# Side-chain variants of a minibinder against basic blue protein

A phenylalanine, set beside a proline in a surface loop, marked the site on basic blue protein addressed by this 67-residue minibinder. All structures and changes in binding were computed from modelled interfaces, and none was measured.

Target sequence: MGQERGSAMIWLTLLLCFQSSFAATFMVGDASGWGFGVSNWPNGKSFKAGDVLEFKYNRPNHDVAVVDKEGYESCYVADDAQVFETGDDLITLQQGHNYFVCGFPAHCNNGMKIAVTAT

Starting binder: QQQEYEQFAAQQQAAFLANLDQYTPEEQKLYIENLEDAFEYLFMRKLKRERRRAEAAGGAGGKKKQQ

In silico complex, binder last:
């Protein structure tokens, strides 16, 4: 980039690279947190690998289980699934499809589930 | 094992009743309708945590079973 007008392209490129180097943290369900009715919360949002989802809830009432697509669709939490139960769980998104459910019986079937694609 | 589960389930029921105000009526209904399944789920999570702690404390080839 030796052009005199290339300064704006260099600055724009650096700005885009700088912005893309920071992971974002998203509060699942926004102000309402992790609960029933969050399944549409990811709609209209863009997620990248390395972004962090924060699941906030009252601890004795819920948890967060990481499941595969089949577990998401059937609301099944395998015995070896990773389960977070702190009430304020910070989970880093992997590239591709990420699926989270509440493992408490009937909670996933009542809408306590999300599917997030990260690029 | 059975006596340990029964004590655990009683403790979970007592905790639920002590914290009723933290549940909406819909959440209370789901909990009550699924009580046994919820207690079994929570008991299995408890056993999983205990197994992980035993493995960490004993290293490879540590405790096999605790009950």
């Amino acid at each position: 980039m030796g052009q005199e007008r290339g300064s704006a392209m260099i600055w724009l490129t650096l700005l885009l690279c700088f912005q893309s180097s920071f992971a974002a943290t998203f509060m699942v369900g926004d102000a309402s947190g992790w609960g029933f009715g969050v399944s549409n919360w990811p709609n209209g949002k863009s997620f990248k690998a390395g972004d962090v989802l924060e699941f906030k809830y009252n601890r004795p009432n819920h948890d967060v289980a990481v499941v595969d697509k089949e577990g998401y669709e059937s609301c099944y939490v395998a015995d070896d699934a990773q389960v977070f139960e702190t009430g304020d769980d910070l989970i880093t998104l992997q590239q591709g499809h990420n699926y989270f459910v509440c493992g408490f019986p009937a909670h996933c079937n009542n809408g306590m589930k999300i599917a997030v694609t990260a690029t | 094992q059975q006596q340990e589960y029964e004590q655990f389930a009683a403790q979970q029921q007592a905790a639920f009743l002590a914290n009723l105000d933290q549940y909406t009526p819909e959440e209370q209904k789901l909990y009550i309708e699924n009580l046994e399944d919820a207690f079994e789920y929570l008991f299995m999570r408890k056993l999983k945590r205990e197994r992980r702690r035993a493995e960490a404390a004993g290293g490879a080839g540590g405790k096999k079973k605790q009950q």

In the starting model, binder helix 2 lay across target F104 and P105. Its early part reached target F36 and N110, while its later, basic residues faced target D63, D79 and E85. Each design was made from and compared with the baseline, the best design up to that point. Residues belong to the binder unless identified as the target's.

## The middle of helix 2

The N34I design was classified as affinity-reducing in the prediction. N34 had rested against target P105, whereas the isoleucine variant could not be placed reliably on the target. A branched, nonpolar side chain may have fitted poorly there, although no new contacts were available to confirm this.

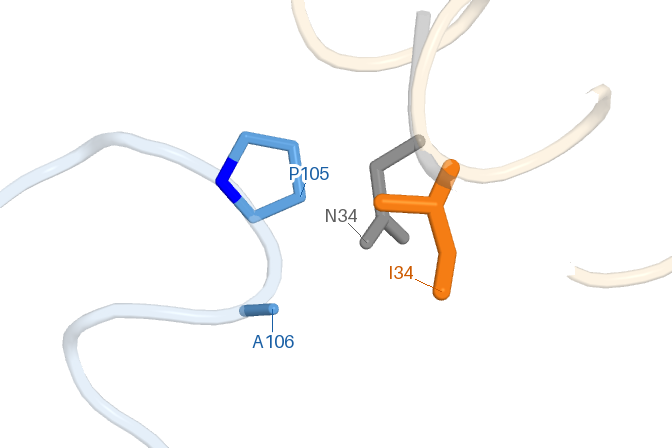
N34I beside target P105 and A106, with the old side chain in gray, the new one in orange and target residues in blue. The close-ups each come from a single predicted structure, whose polar contacts are dashed; the discussion ignores those that don't recur across predictions.

For Y41F/L42T, the predicted binding verdict was unfavorable. Y41 had hydrogen-bonded to target D63 and lain against target G103 and F104, the last of which L42 also touched. The variant had no dependable pose. Phenylalanine lacks the bonding hydroxyl and threonine offers less nonpolar surface than leucine, so either edit could have been responsible.

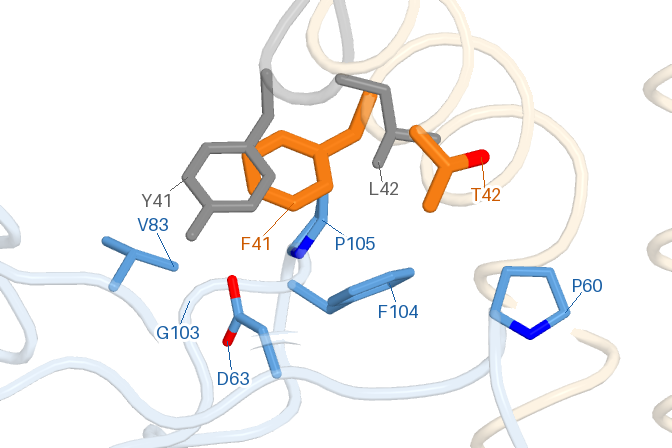
Y41F/L42T with target D63, G103 and F104.

Introducing Y41S alone lowered the binder's predicted affinity, and the model again settled on no clear arrangement. Serine retains a hydroxyl but was probably too short to reach target D63, and it has no ring to cover target G103 and F104. The starting design remained the baseline.

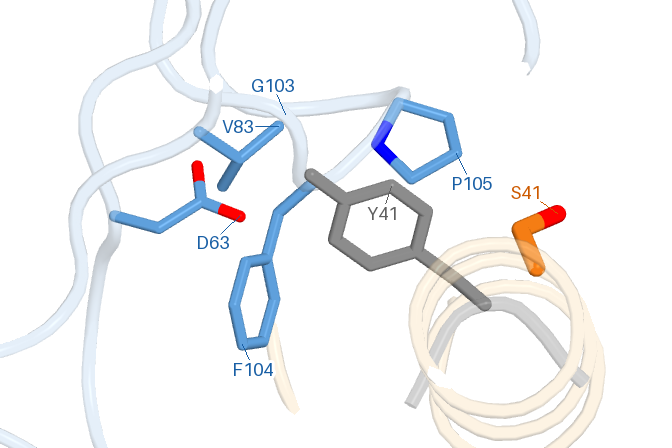
Y41S near target D63, G103 and F104.

## The edge near target F36 and N61

E26Q/Y31S was predicted to be affinity-enhancing and became the baseline. Neither original residue had held a steady contact, but Q26 now leaned on target F36 and S31 grazed target H107. K48 gained a salt bridge to target D79 and R52 met target D80, while Q22 lost its backbone hydrogen bond to target N61. A neutral amide may suit an aromatic neighbor better than a carboxylate, though neither edit was tested alone.

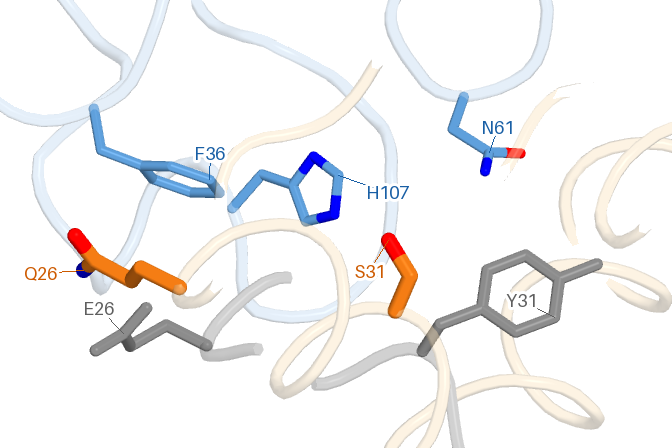
E26Q/Y31S with target F36, N61 and H107.

For F16T, the computed verdict was neutral, and the edit was not kept. Neither side chain at this helix 1 position engaged the target consistently. A hydrogen bond to target N61 passed from Y23 to S31, and R52 left target D80, with little apparent net effect.

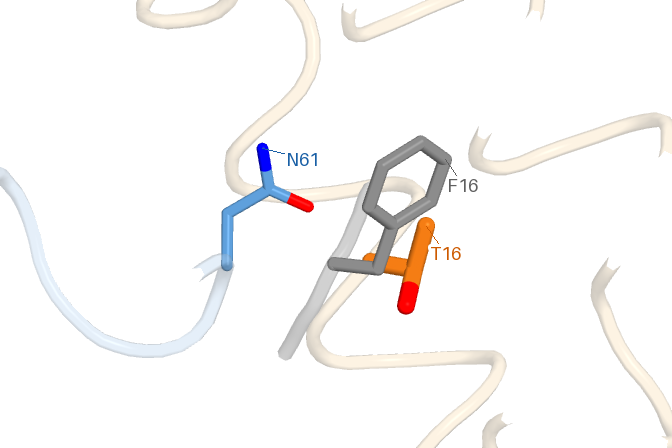
F16T shown with target N61.

## The acidic patch and the central loop

Introducing L42R/R49K lowered the expected affinity. R42 kept leucine's contact with target F104 and hydrogen-bonded to the backbone of target P60, but brought its positive charge close to target R59. K49 preserved the salt bridge to target E85 without arginine's packing, and R45 lost its bridge to target D63. Both repulsion and a disturbed charge network were plausible causes.

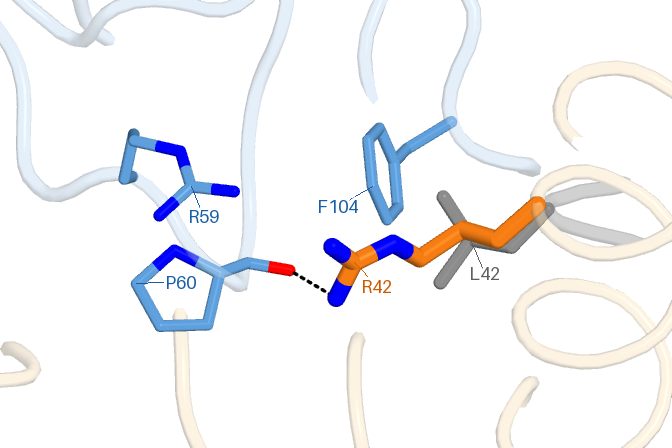
L42R beside target R59, P60 and F104.

R45Y was classified by the model as strongly affinity-reducing. R45 had formed salt bridges with target D63 and E85, and with tyrosine no credible complex emerged. An uncharged ring cannot pair with carboxylates as arginine does, which probably explained the size of the loss.

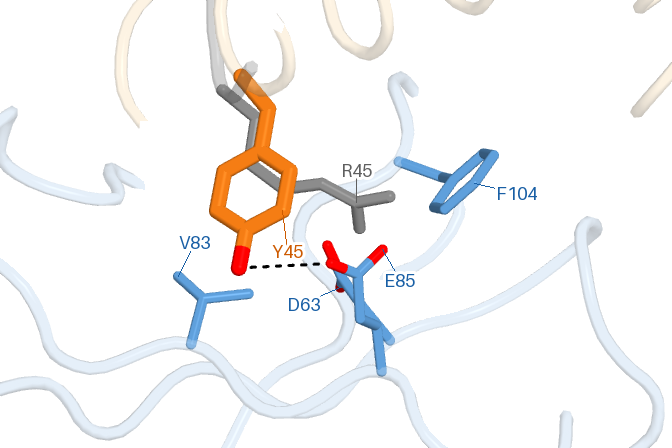
R45Y among target D63, V83, E85 and F104.

The predicted verdict on A38T was strongly favorable, and this design became the baseline. Like alanine, T38 sat against target F104 and P105, where its extra bulk may have filled the space more closely. Farther away, E27 gained packing and a hydrogen bond with target N61, and K48 exchanged its salt bridge and packing with target D79 for a hydrogen bond to that residue's backbone.

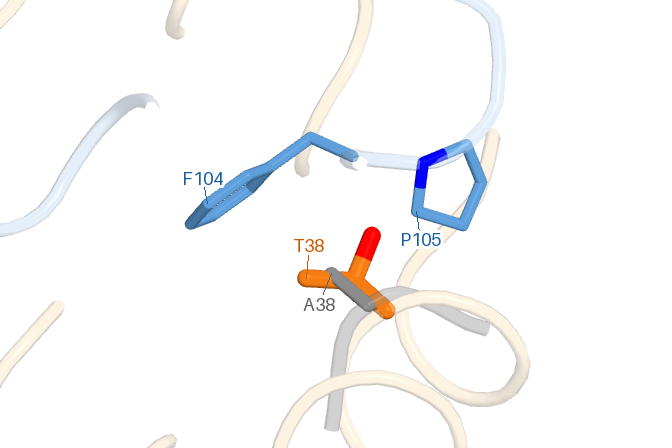
A38T against target F104 and P105.

Introducing D37V/L42M reduced the modelled affinity. Each position kept its partner, target P105 for V37 and target F104 for M42. However, T38 lost contact with target P105, and K48 lost a hydrogen bond to the backbone of target A81 while regaining its bridge to target D79. The new side chains may have unsettled the fit around T38.

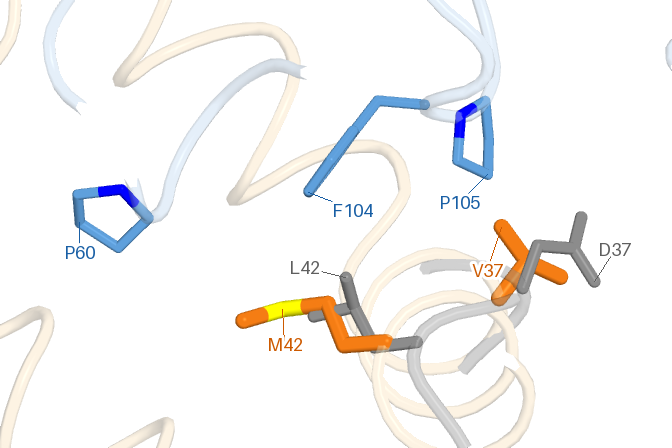
D37V/L42M with target P60, F104 and P105.

Q26F/Y41Q was computed to be strongly affinity-reducing. In the baseline, Q26 touched target F36, while Y41 bonded to target D63 and covered target G103, F104 and P105. The variant could not be positioned with confidence. Loss of the tyrosine ring was a likely cause given the earlier designs, but Q26F could also have contributed.

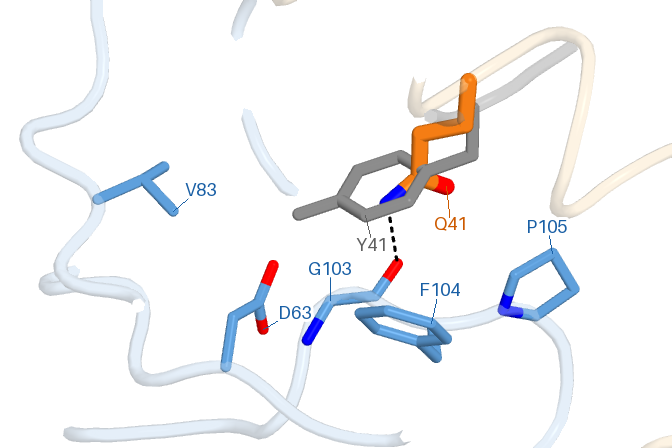
Y41Q near target D63, G103, F104 and P105.

For S31Y/T38L, the modelled verdict was favorable, and both edits were carried forward. The restored Y31, like the serine it replaced, made no persistent contact. L38 occupied threonine's place against target F104 and P105, while Y41 lost touch with that proline. These contacts did not explain the gain or show which edit supplied it.

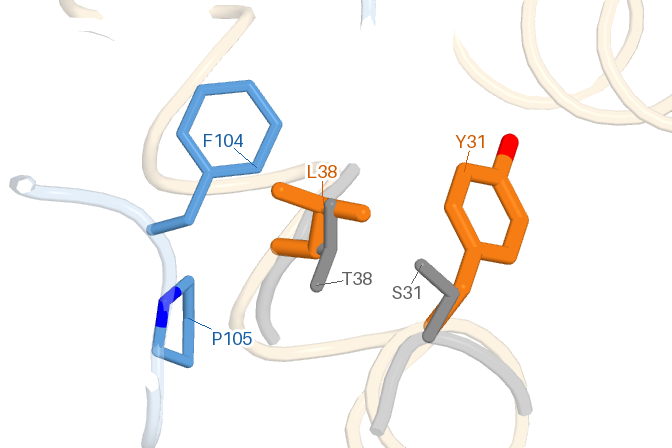
S31Y/T38L shown with target F104 and P105.

## The early turns of helix 2 and the proline flank

Introducing E27D/D37A sharply lowered the predicted affinity. E27 had lain against target F36 and hydrogen-bonded to target N61 and H62, whereas D27 only brushed them. Q22 also lost its backbone bond to target N61, and L30 parted from target N110. A37 retained aspartate's contact with target P105. At position 27, aspartate supplied the same charge but, being one methylene shorter, apparently lacked the reach.

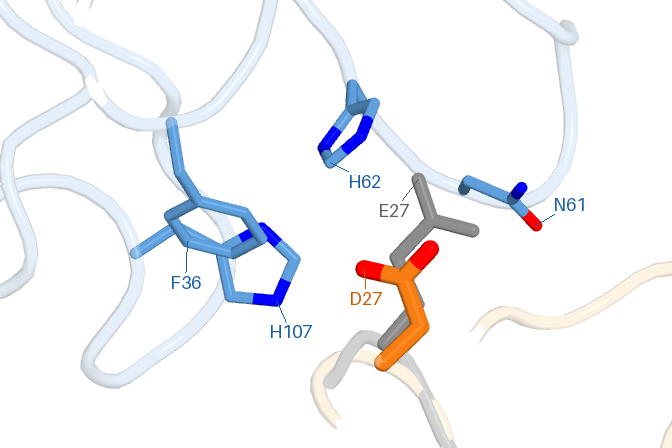
E27D among target F36, N61, H62 and H107.

D37A alone was classified as affinity-neutral in the prediction and was not adopted. Alanine met target P105 as aspartate had, suggesting that the carboxylate added little. This result pointed to E27D as the main source of the preceding loss.

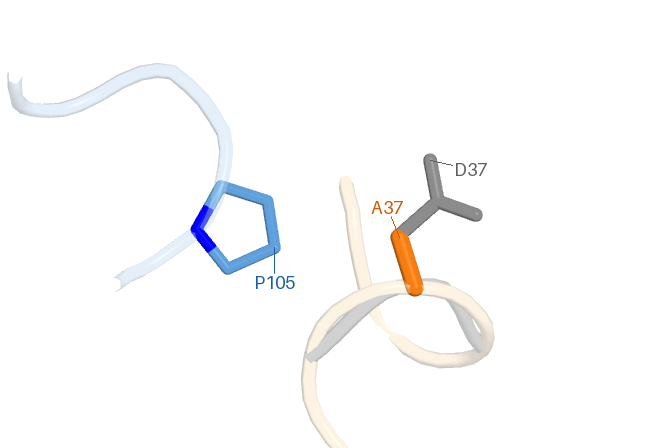
D37A next to target P105.

For L30Y/N34V, the computed verdict was strongly unfavorable. L30 had nestled among target F36, A106, H107 and N110, and N34 had adjoined target P105. No reliable pose was obtained for the variant. Tyrosine may have been too large for the leucine site, and valine shares the branching of the isoleucine tried at position 34, but the effects could not be separated.

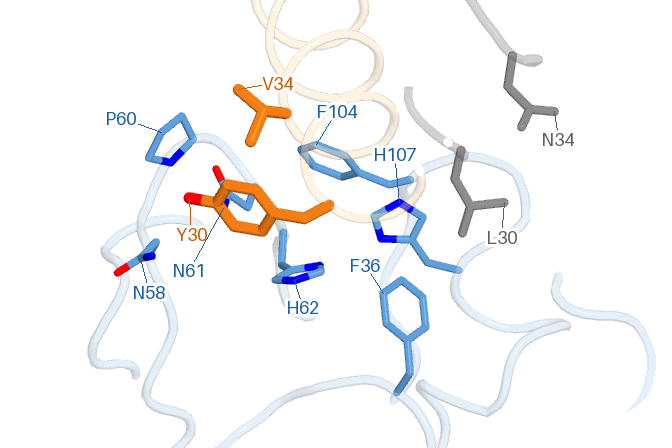
L30Y/N34V laid onto the earlier design's pose, with target F36, N61, H62, F104 and H107.

Introducing D37Y/R49Y weakened the predicted binding. Y37 kept the contact with target P105 and found no new partner. R49 had packed against target E85 and formed a salt bridge with it, whereas Y49 made no lasting contact. Removal of that charge pair seemed the likelier cause.

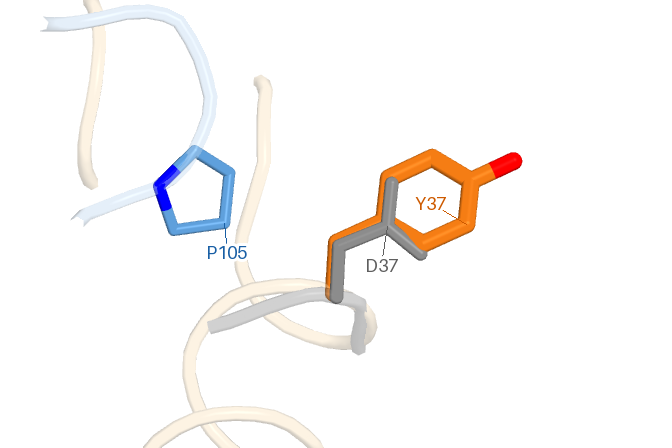
D37Y beside target P105.

Q26E/L30Y was predicted to be strongly affinity-reducing. E26 gave up glutamine's contact with target F36. Y30 touched target P105 and H107 and hydrogen-bonded to the proline's backbone, but lacked leucine's contacts with target F36, A106 and N110. Q22 and E27 also lost their hydrogen bonds to target N61, suggesting that this whole end of the interface had loosened.

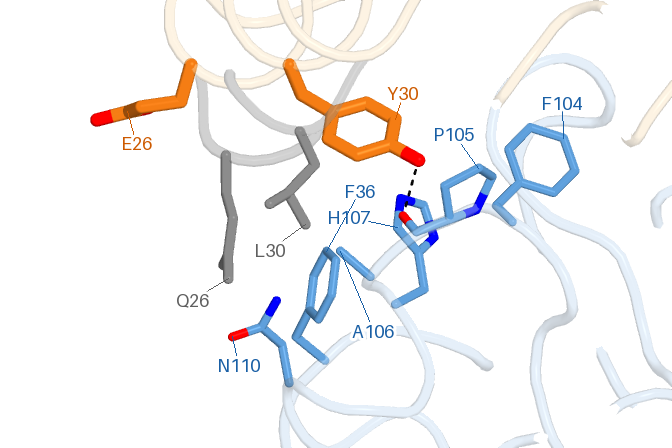
Q26E/L30Y with target F36, P105, A106, H107 and N110.

## The face over target F104 and P105

For D37A/L38T, the predicted verdict was favorable, making it the baseline. A37 stayed against target P105, T38 took over leucine's contacts with target F104 and P105, and Y41 regained its contact with the proline. Because D37A alone had been neutral, the gain probably came from threonine, alone or together with alanine. By extension, the earlier S31Y/T38L gain may have owed more to Y31 than to leucine.

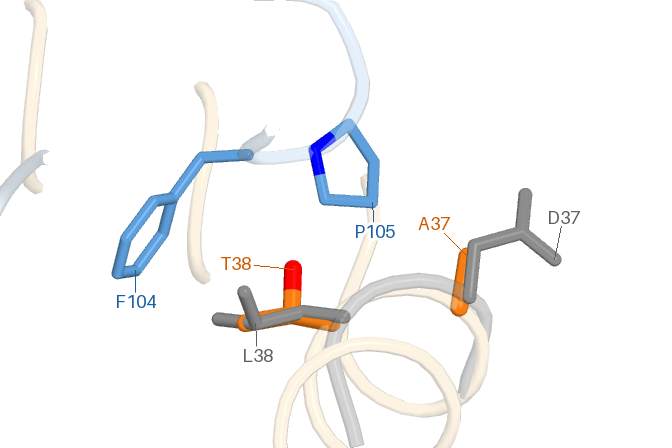
D37A/L38T against target F104 and P105.

Introducing Q22I/Y41L lowered the computed affinity. I22 preserved the backbone hydrogen bonds to target N58 and N61 and added contact with target P60. L41, however, lost tyrosine's bond to target D63 and only skimmed target G103, F104 and P105, while R45 lost its bridge to target E85. The edit at position 41 was therefore the more probable cause.

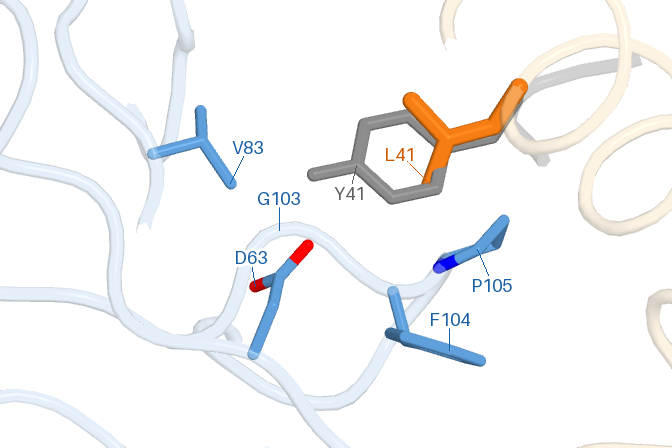
Y41L near target D63, G103, F104 and P105.

## The interface as a whole

The D37A/L38T design ranked highest overall and was predicted to bind far better than the start, with a confidently modelled interface. Its net differences from the starting binder were E26Q/D37A/A38T.

Final binder: QQQEYEQFAAQQQAAFLANLDQYTPQEQKLYIENLEATFEYLFMRKLKRERRRAEAAGGAGGKKKQQ

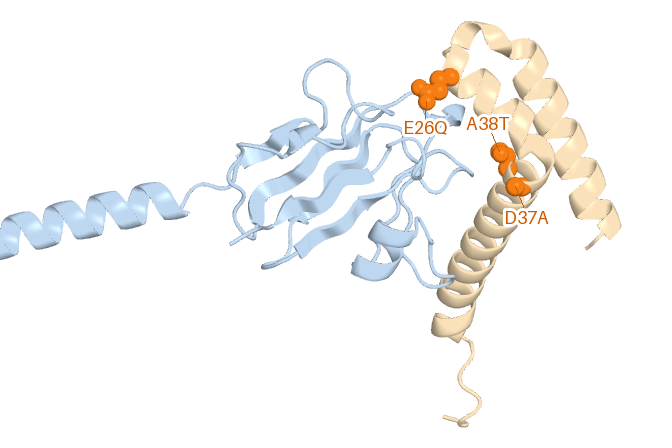
The final complex, with the target in pale blue, the binder in pale orange and side chains that differ from the start as orange spheres.

At the center, the predictions favored a helix fitted closely over target F104 and P105. Threonine was preferred at position 38, clearly over alanine and probably over leucine. Tyrosine at 41 combined ring packing with a hydrogen bond to target D63, and every design replacing it fared worse. The same held for N34 and L42, although mostly in paired edits. Alanine sufficed at position 37.

At one end, the predictions favored glutamate at 27, long enough to reach target N61 and H62. Paired edits also supported leucine at 30 and neutral glutamine at 26 beside target F36. At the other end, the preferred designs placed R45 between target D63 and E85, with R49 and K48 supplying further positive charge toward target E85 and D79. The models argued against shortening residue 27, placing tyrosine at 30, removing the charge at 45 or 49, and bringing a positive side chain at 42 close to target R59.